User: The site on this HTH arsR-type domain-containing protein from Cyanobacteriota mixes exposed leucines and isoleucines with aspartates and arginines. How does an antibody Fv cover the greasy side chains without burying charges that have no partner?

Target sequence: MKRTLELNQLEKLADRFKILSEASRLQILQAICQDERSVSEICDRTKLNQANVSKHLQLLKSAGVVACRRVGICRYYRIIDLDLLDLCSRGDRQIEPES

Starting Fv: VH: EVQLVESGGGLVQPGGSLRLSCAASGFTSDDKYMNWVRQAPGKGLEWVGEISNGLLGITTHYAESVKGRFTISRDDSKNSLYLQMNSLKTEDTAVYYCARLLVIVDEDGNIRIFMDPWGQGTTVTVSS VL: DIVMTQTPLSLSVTPGQPASISCKSSQSVRDKFGENLLNWVLQKPGQSPQRLIYEASNRFSGVPDRFSGSGSGTDFTLKISRVEAEDVGVYYCMQLKRPYTFGQGTKLEIK

Here is the predicted structure of the unmutated complex.
């Protein structure tokens, strides 16, 4: 059976894909792929400024891609999306050591 | 109230096909990981498969015992999850539950990954 | 696949007495952040499964404090300090590193 998506359903799918379509957001996700990190640590790793990093982390948090953990006054971000975490792990497993 | 209701179970012969439905209410299922879990008569719980939240496109994962025979899909306009079961075997006889998988962070920063809610289940009997 | 092994498979307990259920995994259920992806689930007679414990030791809201979970890595325990009639059912441990797997279940009965 063929399914025809309505325009609003197509727009919703496009919005989901846009979460990962921004280079700065992908750099941020790469920076926290293996560990949780503070905003300042993410800035150091990505070379993005704090305002940029904070904006993208807010968008990722709102989309359910990352979560924030407080430790005193510091906020640490980590990836919580299961498929994205699996992708991070697969990248590690695909690296073959030279021997 | 957050709720899942399964339907579509019944009696089917080996080699046959059946499609189960899971209707969600009280939450939007299209951005959630949704799962099927089954329980054979007198046996324990067995995970069947999962459909993704759509972030990386629609992805599905299956237990080896059903891979190639079962397909999970969703219809976001009806807030519903489906399990298409083909080439059914007698060992597929079970109560089938749908369940939402949640990933959230608690007040202390601990990750909660858990299934809630579970549906009431729908019974599939594969018998000649 | 991670194999989850529960012991005992059946438990008959006098009301008010403690109960203890072991769950062992064939490999670590820790994620890369060190968190134990281990849940306990209760299925009461004639009902669908319901949540009990997440991350090995944390009770969900509404779960009585007589339930406690402990353990790490591959070895986990669920304890009920004083068993009550409403605790009857089958207890499953479940690990949440895909593919997800369950223990065989432990049937708790009142004698």
């Amino acid at each position: 059976m063929k399914r025809t998506l309505e325009l609003n359903q197509l727009e919703k799918l496009a919005d989901r894909f846009k979460i990962l379509s921004e280079a700065s957001r992908l750099q941020i996700l790469q920076a926290i792929c293996q560990d949780e990190r503070s905003v300042s640590e993410i800035c150091d790793r990505t070379k993005l400024n704090q305002a940029n990093v904070s904006k993208h982390l807010q968008l990722l948090k709102s989309a359910g891609v990352v979560a924030c953990r407080r430790v005193g006054i510091c906020r640490y971000y980590r990836i919580i999306d299961l498929d994205l975490l699996d992708l991070c792990s697969r990248g590690d497993r695909q690296i073959e050591p030279e021997s | 109230e957050v709720q899942l209701v399964e339907s579509g179970g019944g009696l089917v012969q080996p080699g046959g096909s059946l499609r189960l439905s899971c209707a969600a209410s009280g939450f939007t299922s299209d951005d959630k990981y949704m799962n099927w879990v089954r329980q054979a008569p007198g046996k324990g719980l067995e995970w069947v498969g999962e459909i993704s939240n759509g972030l990386l496109g629609i992805t599905t994962h299956y237990a080896e015992s059903v891979k190639g025979r079962f397909t999970i899909s969703r219809d976001d306009s009806k807030n519903s999850l489906y399990l298409q079961m083909n080439s059914l075997k007698t060992e597929d006889t079970a109560v089938y539950y749908c369940a939402r998988l949640l990933v959230i962070v608690d007040e202390d920063g601990n990750i909660r990954i858990f299934m809630d809610p579970w549906g009431q289940g729908t019974t599939v009997t594969v018998s000649s | 696949d991670i194999v989850m092994t529960q012991t005992p498979l059946s438990l008959s307990v006098t009301p008010g007495q403690p109960a203890s259920i072991s769950c062992k995994s064939s490999q670590s259920v820790r994620d890369k952040f060190g968190e134990n992806l281990l849940n306990w689930v209760l299925q009461k007679p004639g009902q669908s499964p319901q949540r009990l414990i997440y991350e090995a030791s944390n009770r969900f809201s509404g779960v009585p404090d007589r339930f406690s979970g402990s353990g790490s890595g591959t070895d986990f325990t669920l304890k009920i300090s004083r068993v009550e009639a409403e605790d009857v059912g089958v207890y499953y441990c479940m690990q949440l590193k895909r593919p997800y797997t369950f223990g065989q279940g432990t049937k708790l009965e009142i004698k």

Advisor: Every structure and binding effect here is a computational prediction, not a measurement. H: and L: mark the antibody's heavy and light chains, unprefixed residues belong to the target, and numbering is sequential along each chain.

At the start, H:Leu55 in CDR-H2 rests against Ile19, Leu20 and Val65, while CDR-H3 covers Ala67, Ile80 and Leu82. Around them, H:Tyr33 and H:Asn53 hydrogen-bond to Asp81, L:Arg98 pairs with Asp83, and L:Glu35 pairs with Arg78.

User: How does threonine in place of H:Ile111 alter the interaction?

Advisor: It leaves the predicted interaction about the same. This CDR-H3 isoleucine lies against Arg78 and Ile80, which the smaller, more polar threonine only grazes. L:Arg98 gains a salt bridge to Asp86, while H:Asp75 loses one to Arg3. The starting Fv remains the parent sequence.

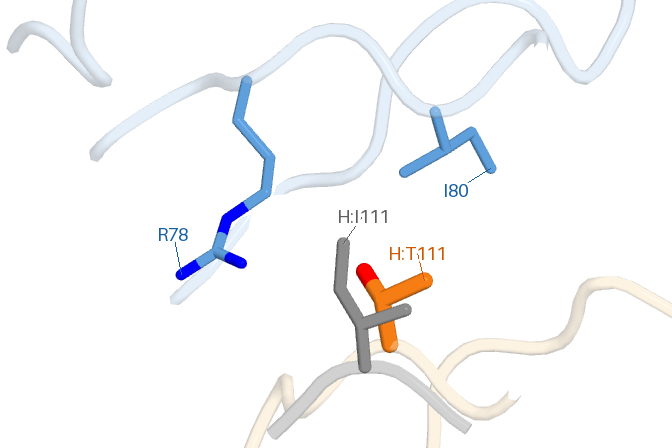
Threonine (orange) in place of H:Ile111 (gray), with target Arg78 and Ile80 in blue. In every panel, a dashed line is a polar contact in that particular model; the description keeps to bonds found in a majority of the models.

User: Verdict on histidine in place of H:Leu101, with leucine in place of H:Gly109?

Advisor: Detrimental, by prediction. In CDR-H3, H:Leu101 meets Leu82, and the glycine skims Arg69 and Arg78. This design has no reliable modelled placement, so lost hydrophobic contact and added bulk are only possible causes.

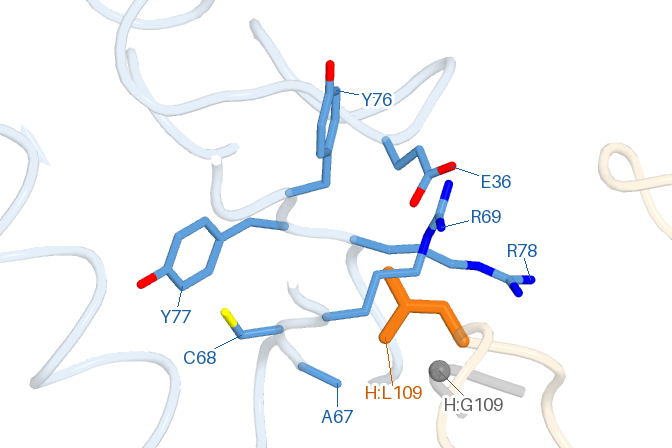
Leucine in place of H:Gly109, with target residues including Arg69 and Arg78.

User: Does glutamate in place of H:Tyr33, with arginine in place of L:Glu35, hurt binding?

Advisor: Yes, predicted binding suffers badly. The CDR-H1 tyrosine contacts Asp81, Leu82 and Asp83, and the CDR-L1 glutamate pairs with Arg78. The new geometry is uncertain, but each replacement could bring like charges together.

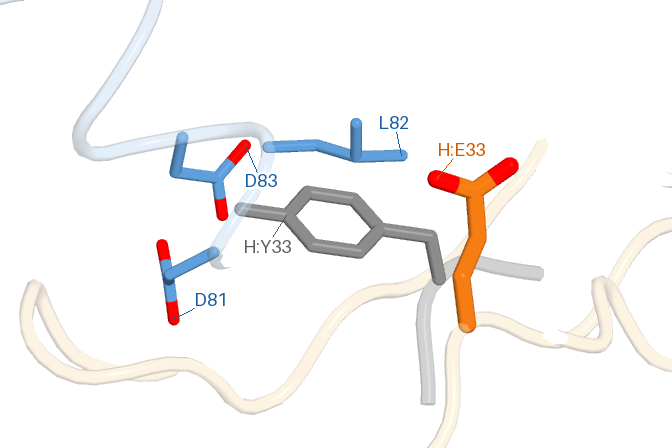
Glutamate in place of H:Tyr33, with target Asp81, Leu82 and Asp83.

User: Is binding gained or reduced with isoleucine in place of H:Leu55 and glutamine in place of L:Arg98?

Advisor: Reduced, in the prediction, and the new contacts are unresolved. Isoleucine branches nearer the backbone and may fit Ile19, Leu20 and Val65 less well. Neutral glutamine cannot keep the CDR-L3 salt bridge to Asp83. Either could be responsible.

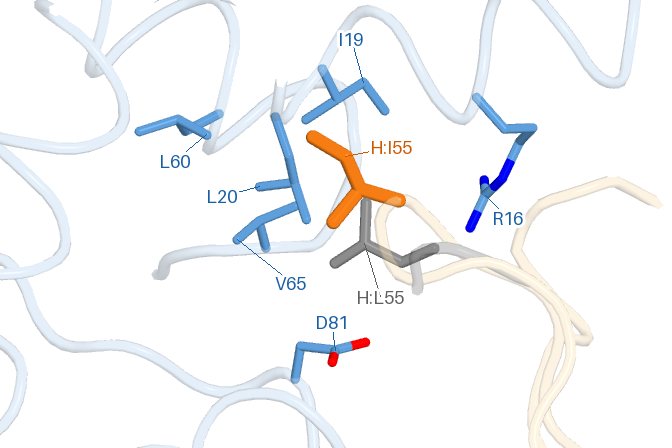
Isoleucine in place of H:Leu55, overlaid on the parent pose near target Ile19, Leu20 and Val65.

User: What do histidine in place of H:Tyr33 and aspartate in place of H:Gly109 do to the interaction?

Advisor: The computed interaction hardly changes. Histidine stays against Leu82 but gives up the tyrosine's hydrogen bonds to Asp81 and the Asp83 backbone. The aspartate forms a salt bridge with Arg70, which may compensate.

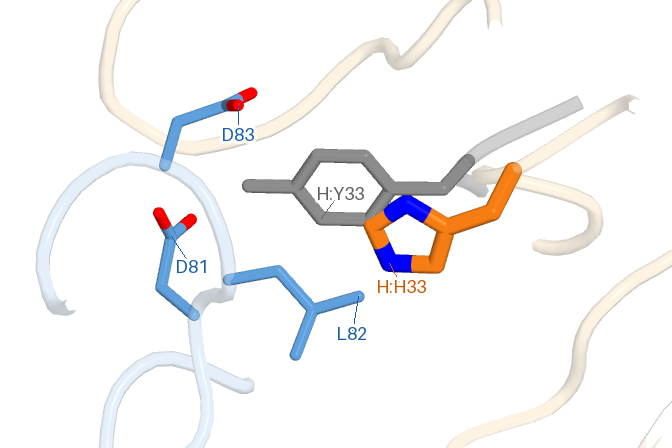
Histidine in place of H:Tyr33, with target Asp81, Leu82 and Asp83.

User: Your verdict on lysine in place of H:Gly57 and serine in place of L:Arg98?

Advisor: Predicted to be detrimental. The arginine touches Leu82, bonds to its backbone and pairs with Asp83, a reach that serine lacks. Lysine adds bulk and charge to CDR-H2 near Phe17. Without a dependable structure or separate variants, neither takes the blame alone.

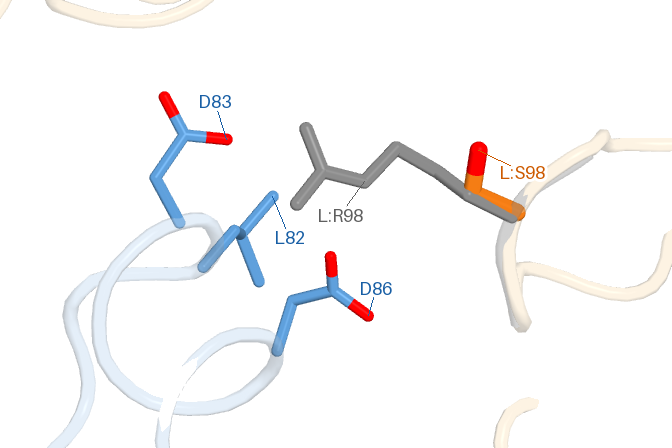
Serine in place of L:Arg98, overlaid on the parent pose near target Leu82, Asp83 and Asp86.

User: Do lysine in place of H:Tyr33 and histidine in place of L:Lys32 hurt binding?

Advisor: No, modelled binding is essentially unchanged. The new lysine keeps the Leu82 contact and trades hydrogen bonds for salt bridges to Asp83 and Asp86, plausibly suiting this acidic stretch. In CDR-L1, histidine preserves both the hydrogen bond to the Cys33 backbone and the contact with Gln34.

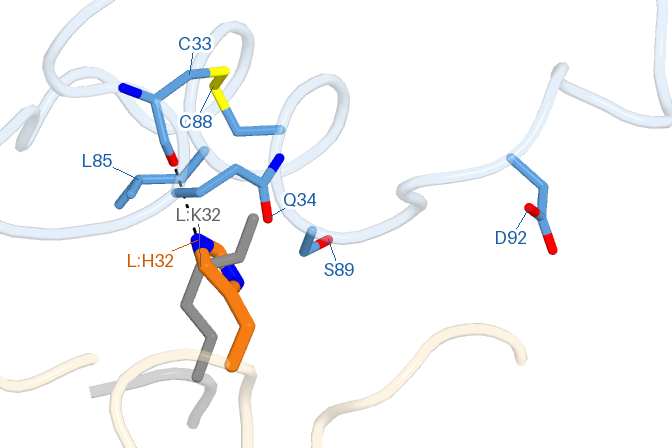
Histidine in place of L:Lys32, with target residues including Cys33 and Gln34.

User: Is binding gained or reduced with aspartate in place of H:Leu101 and tryptophan in place of L:Tyr100?

Advisor: Greatly reduced, by prediction. H:Leu101 rests on Leu82, which the CDR-L3 tyrosine just brushes. No trustworthy arrangement emerges, but a charge beside that hydrophobic side chain could be costly, as could a larger ring.

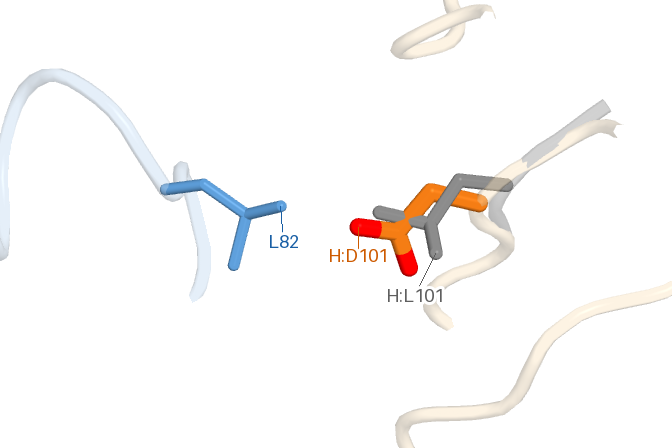
Aspartate in place of H:Leu101, overlaid on the parent pose beside target Leu82.

User: How does histidine in place of L:Glu35 alter the interaction?

Advisor: It is predicted to stay much the same. The salt bridge to Arg78 becomes a hydrogen bond, and L:Phe33 loses contact with Leu85. A polar partner appears sufficient here. No replacement so far is carried forward.

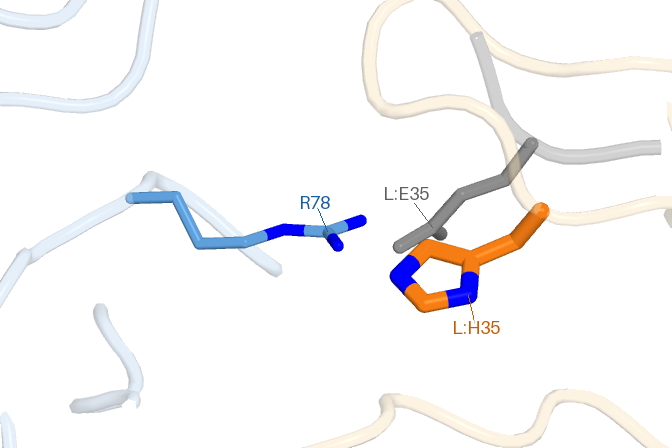
Histidine in place of L:Glu35, with target Arg78.

User: Verdict on isoleucine in place of H:Asn53 and arginine in place of H:Asn110?

Advisor: Strongly beneficial in the prediction, and both enter the parent sequence. Isoleucine gives up hydrogen bonds to Arg16 and Asp81, and only brushes Arg16. Neither residue at H:110 makes a lasting target contact.

Elsewhere, hydrogen bonds form from H:Ser52 to Asp83, from the H:Leu55 backbone to Asp81, and from H:Lys32 to the Gly64 backbone. H:Tyr33 loses its bonds to Asp81 and Asp83, and H:Asp30 its salt bridge to Lys12. The benefit may come from CDR-H2 settling differently.

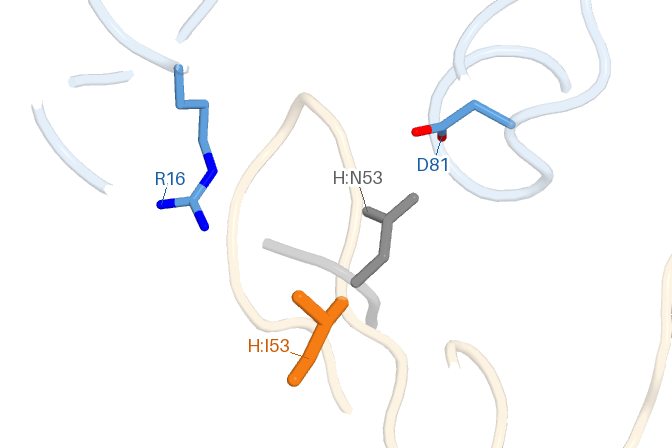
Isoleucine in place of H:Asn53, with target Arg16 and Asp81.

User: Does putting asparagine back in place of H:Arg110 hurt binding?

Advisor: No, expected binding is about equal. The arginine has no steady partner, and asparagine only skims Arg69. This points to the replacement at H:53 as the source of the preceding gain. The parent sequence keeps its arginine.

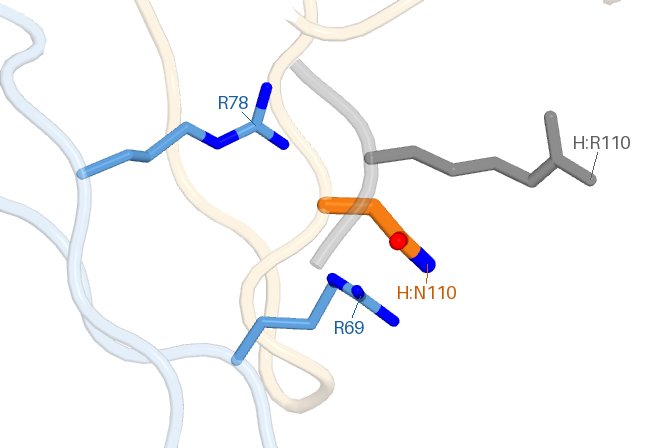
Asparagine in place of H:Arg110, with the parent overlaid on the new pose near target Arg69 and Arg78.

User: Is binding gained or reduced with valine in place of H:Ile111?

Advisor: Gained, by prediction, and valine joins the parent sequence. The isoleucine by now rests only on Arg78, whereas valine meets Ile80 too. L:Asp31 and L:Glu35 lose salt bridges to Arg78, so a compact hydrophobic fit may matter more here than those charge pairs.

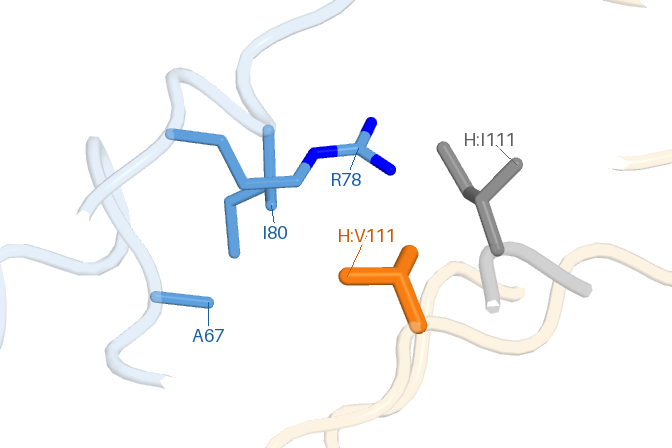
Valine in place of H:Ile111, with target Ala67, Arg78 and Ile80.

User: How do threonine in place of H:Ser52 and phenylalanine in place of H:Leu101 change the interaction?

Advisor: The predicted interaction is sharply diminished. Threonine keeps the hydrogen bond to Asp83 and adds packing there, while phenylalanine presses on Leu82, which the parent's leucine now only grazes. These contacts do not explain the loss.

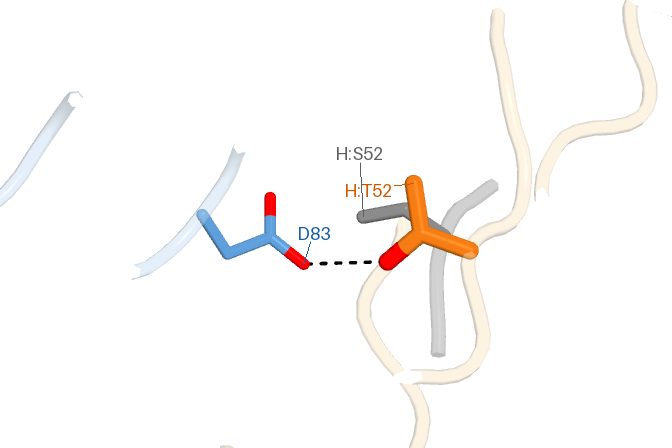
Threonine in place of H:Ser52, with target Asp83.

User: Verdict on glycine in place of H:Asp108?

Advisor: Neutral, as computed, and it is not kept. Both residues sit at the fringe of Arg69 and Arg70, suggesting that this CDR-H3 carboxylate contributes little despite the nearby positive charges.

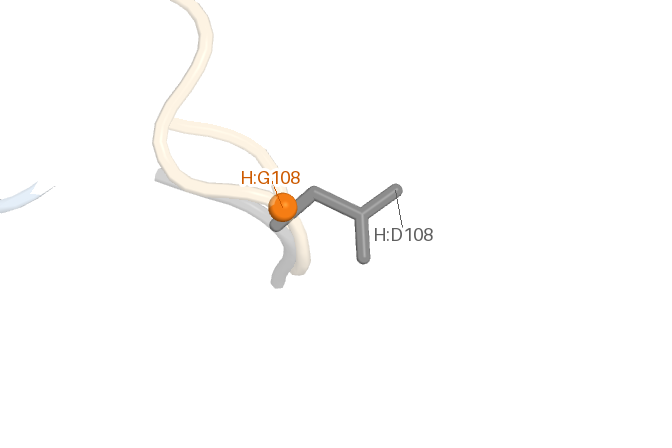
Glycine in place of H:Asp108, with no target residue close enough to show.

User: Do alanine in place of H:Gly54 and phenylalanine in place of H:Leu55 hurt binding?

Advisor: Yes, they weaken predicted binding. Phenylalanine retains Val65 and the backbone hydrogen bond to Asp81, but leaves Ile19 and Leu20 for Leu84. Alanine, like glycine, makes only glancing contact, and H:Val111 loses Ile80. The ring may suit this patch poorly, though alanine could also disturb the loop.

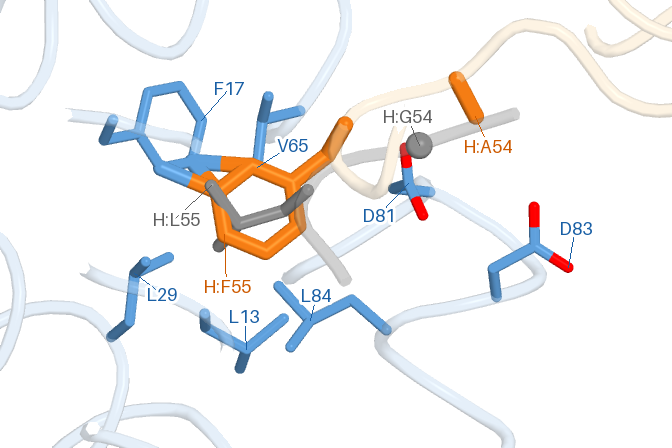
Alanine in place of H:Gly54 and phenylalanine in place of H:Leu55, with target residues including Val65, Asp81 and Leu84.

User: Is binding gained or reduced with leucine in place of H:Gly109 alone?

Advisor: Reduced, in the model. Glycine scarcely reaches Cys68 and Arg69, whereas leucine lies against Arg69 and Arg70, and H:Val111 again loses Ile80. Since aspartate is tolerated here in an earlier paired design, the trouble may be greasy bulk among charged residues.

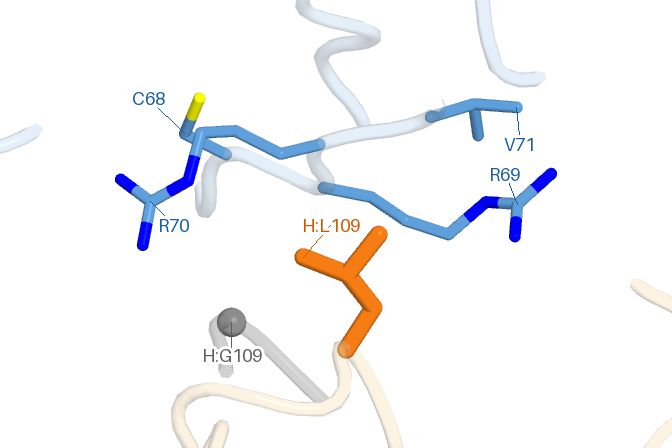
Leucine in place of H:Gly109, with target Cys68, Arg69, Arg70 and Val71.

User: How do glutamine in place of H:Lys32 and tryptophan in place of H:Leu101 affect the interaction?

Advisor: It is predicted to be greatly diminished, with no credible placement to inspect. Glutamine may lose the CDR-H1 lysine's hydrogen bond to the Gly64 backbone, and tryptophan may be too large beside Leu82. Their effects cannot be separated.

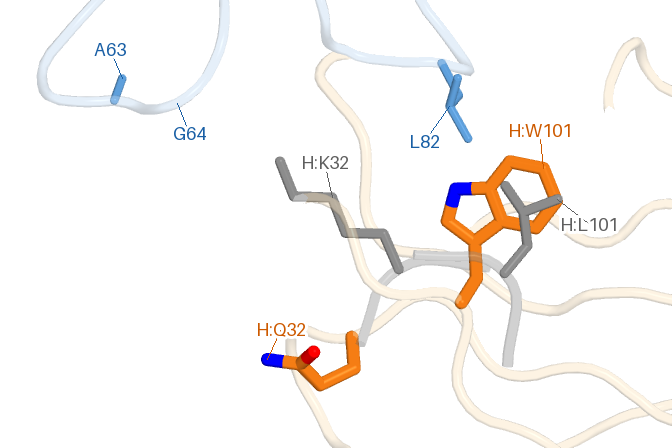
Glutamine in place of H:Lys32 and tryptophan in place of H:Leu101, with target Ala63, Gly64 and Leu82.

User: Verdict on glutamate in place of H:Ile53 and histidine in place of H:Arg112?

Advisor: Beneficial, by prediction, and both are kept. The parent's isoleucine has no persistent target contact, while glutamate forms a salt bridge with Arg16. Neither residue at H:112 steadily engages the target, so the new charge pair is a plausible explanation, although no design isolates it.

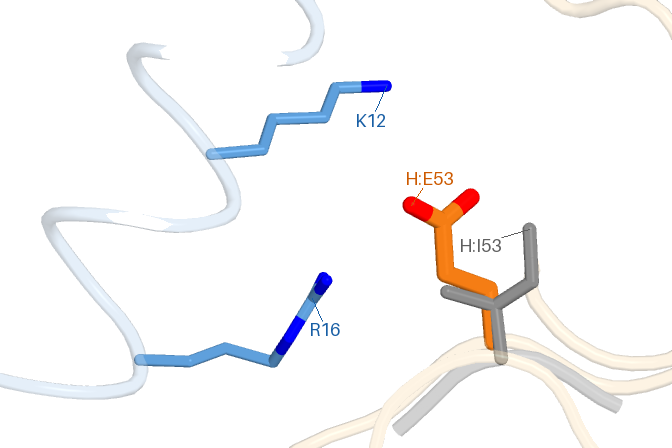
Glutamate in place of H:Ile53, with target Lys12 and Arg16.

User: Which design is best overall?

Advisor: That last one, whose confidently modelled interface has far better predicted binding than the start. It carries glutamate in place of H:Asn53, arginine in place of H:Asn110, valine in place of H:Ile111 and histidine in place of H:Arg112.

Final Fv: VH: EVQLVESGGGLVQPGGSLRLSCAASGFTSDDKYMNWVRQAPGKGLEWVGEISEGLLGITTHYAESVKGRFTISRDDSKNSLYLQMNSLKTEDTAVYYCARLLVIVDEDGRVHIFMDPWGQGTTVTVSS VL: DIVMTQTPLSLSVTPGQPASISCKSSQSVRDKFGENLLNWVLQKPGQSPQRLIYEASNRFSGVPDRFSGSGSGTDFTLKISRVEAEDVGVYYCMQLKRPYTFGQGTKLEIK

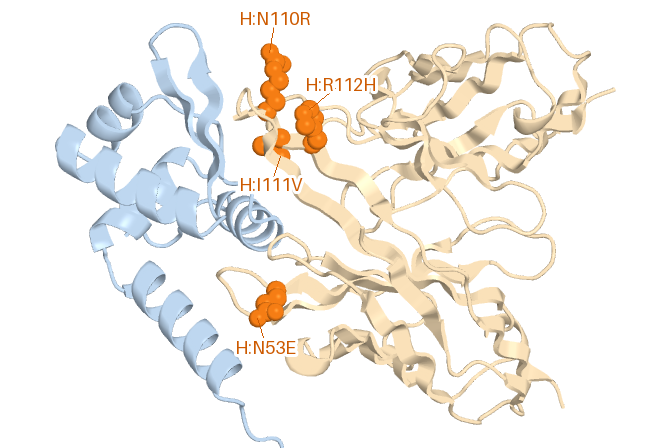
The final complex, with the target pale blue, the binder pale orange and side chains that differ from the start as orange spheres.

User: What does this target want from a binder?

Advisor: The predictions favor moderately sized aliphatic side chains on its hydrophobic surface: H:Leu55 against Ile19, Leu20 and Val65, H:Val103 on Leu82, H:Val105 on Ala67, and H:Val111 against Arg78 and Ile80. Around these, they favor complementary polar groups, with H:Glu53 facing Arg16, H:Ser52 bonding to Asp83, and L:Arg98 pairing with Asp83 and Asp86. Positions H:108 and H:110 appear permissive, and H:33 accepts tyrosine, histidine or lysine against Leu82.

They disfavor asparagine at H:53 and leucine at H:109. On the weaker evidence of paired replacements, they also favor keeping H:Leu55, H:Leu101 and L:Arg98, and avoiding an acid at H:33 together with arginine at L:35. Extra contact from a larger side chain does not by itself improve predicted binding.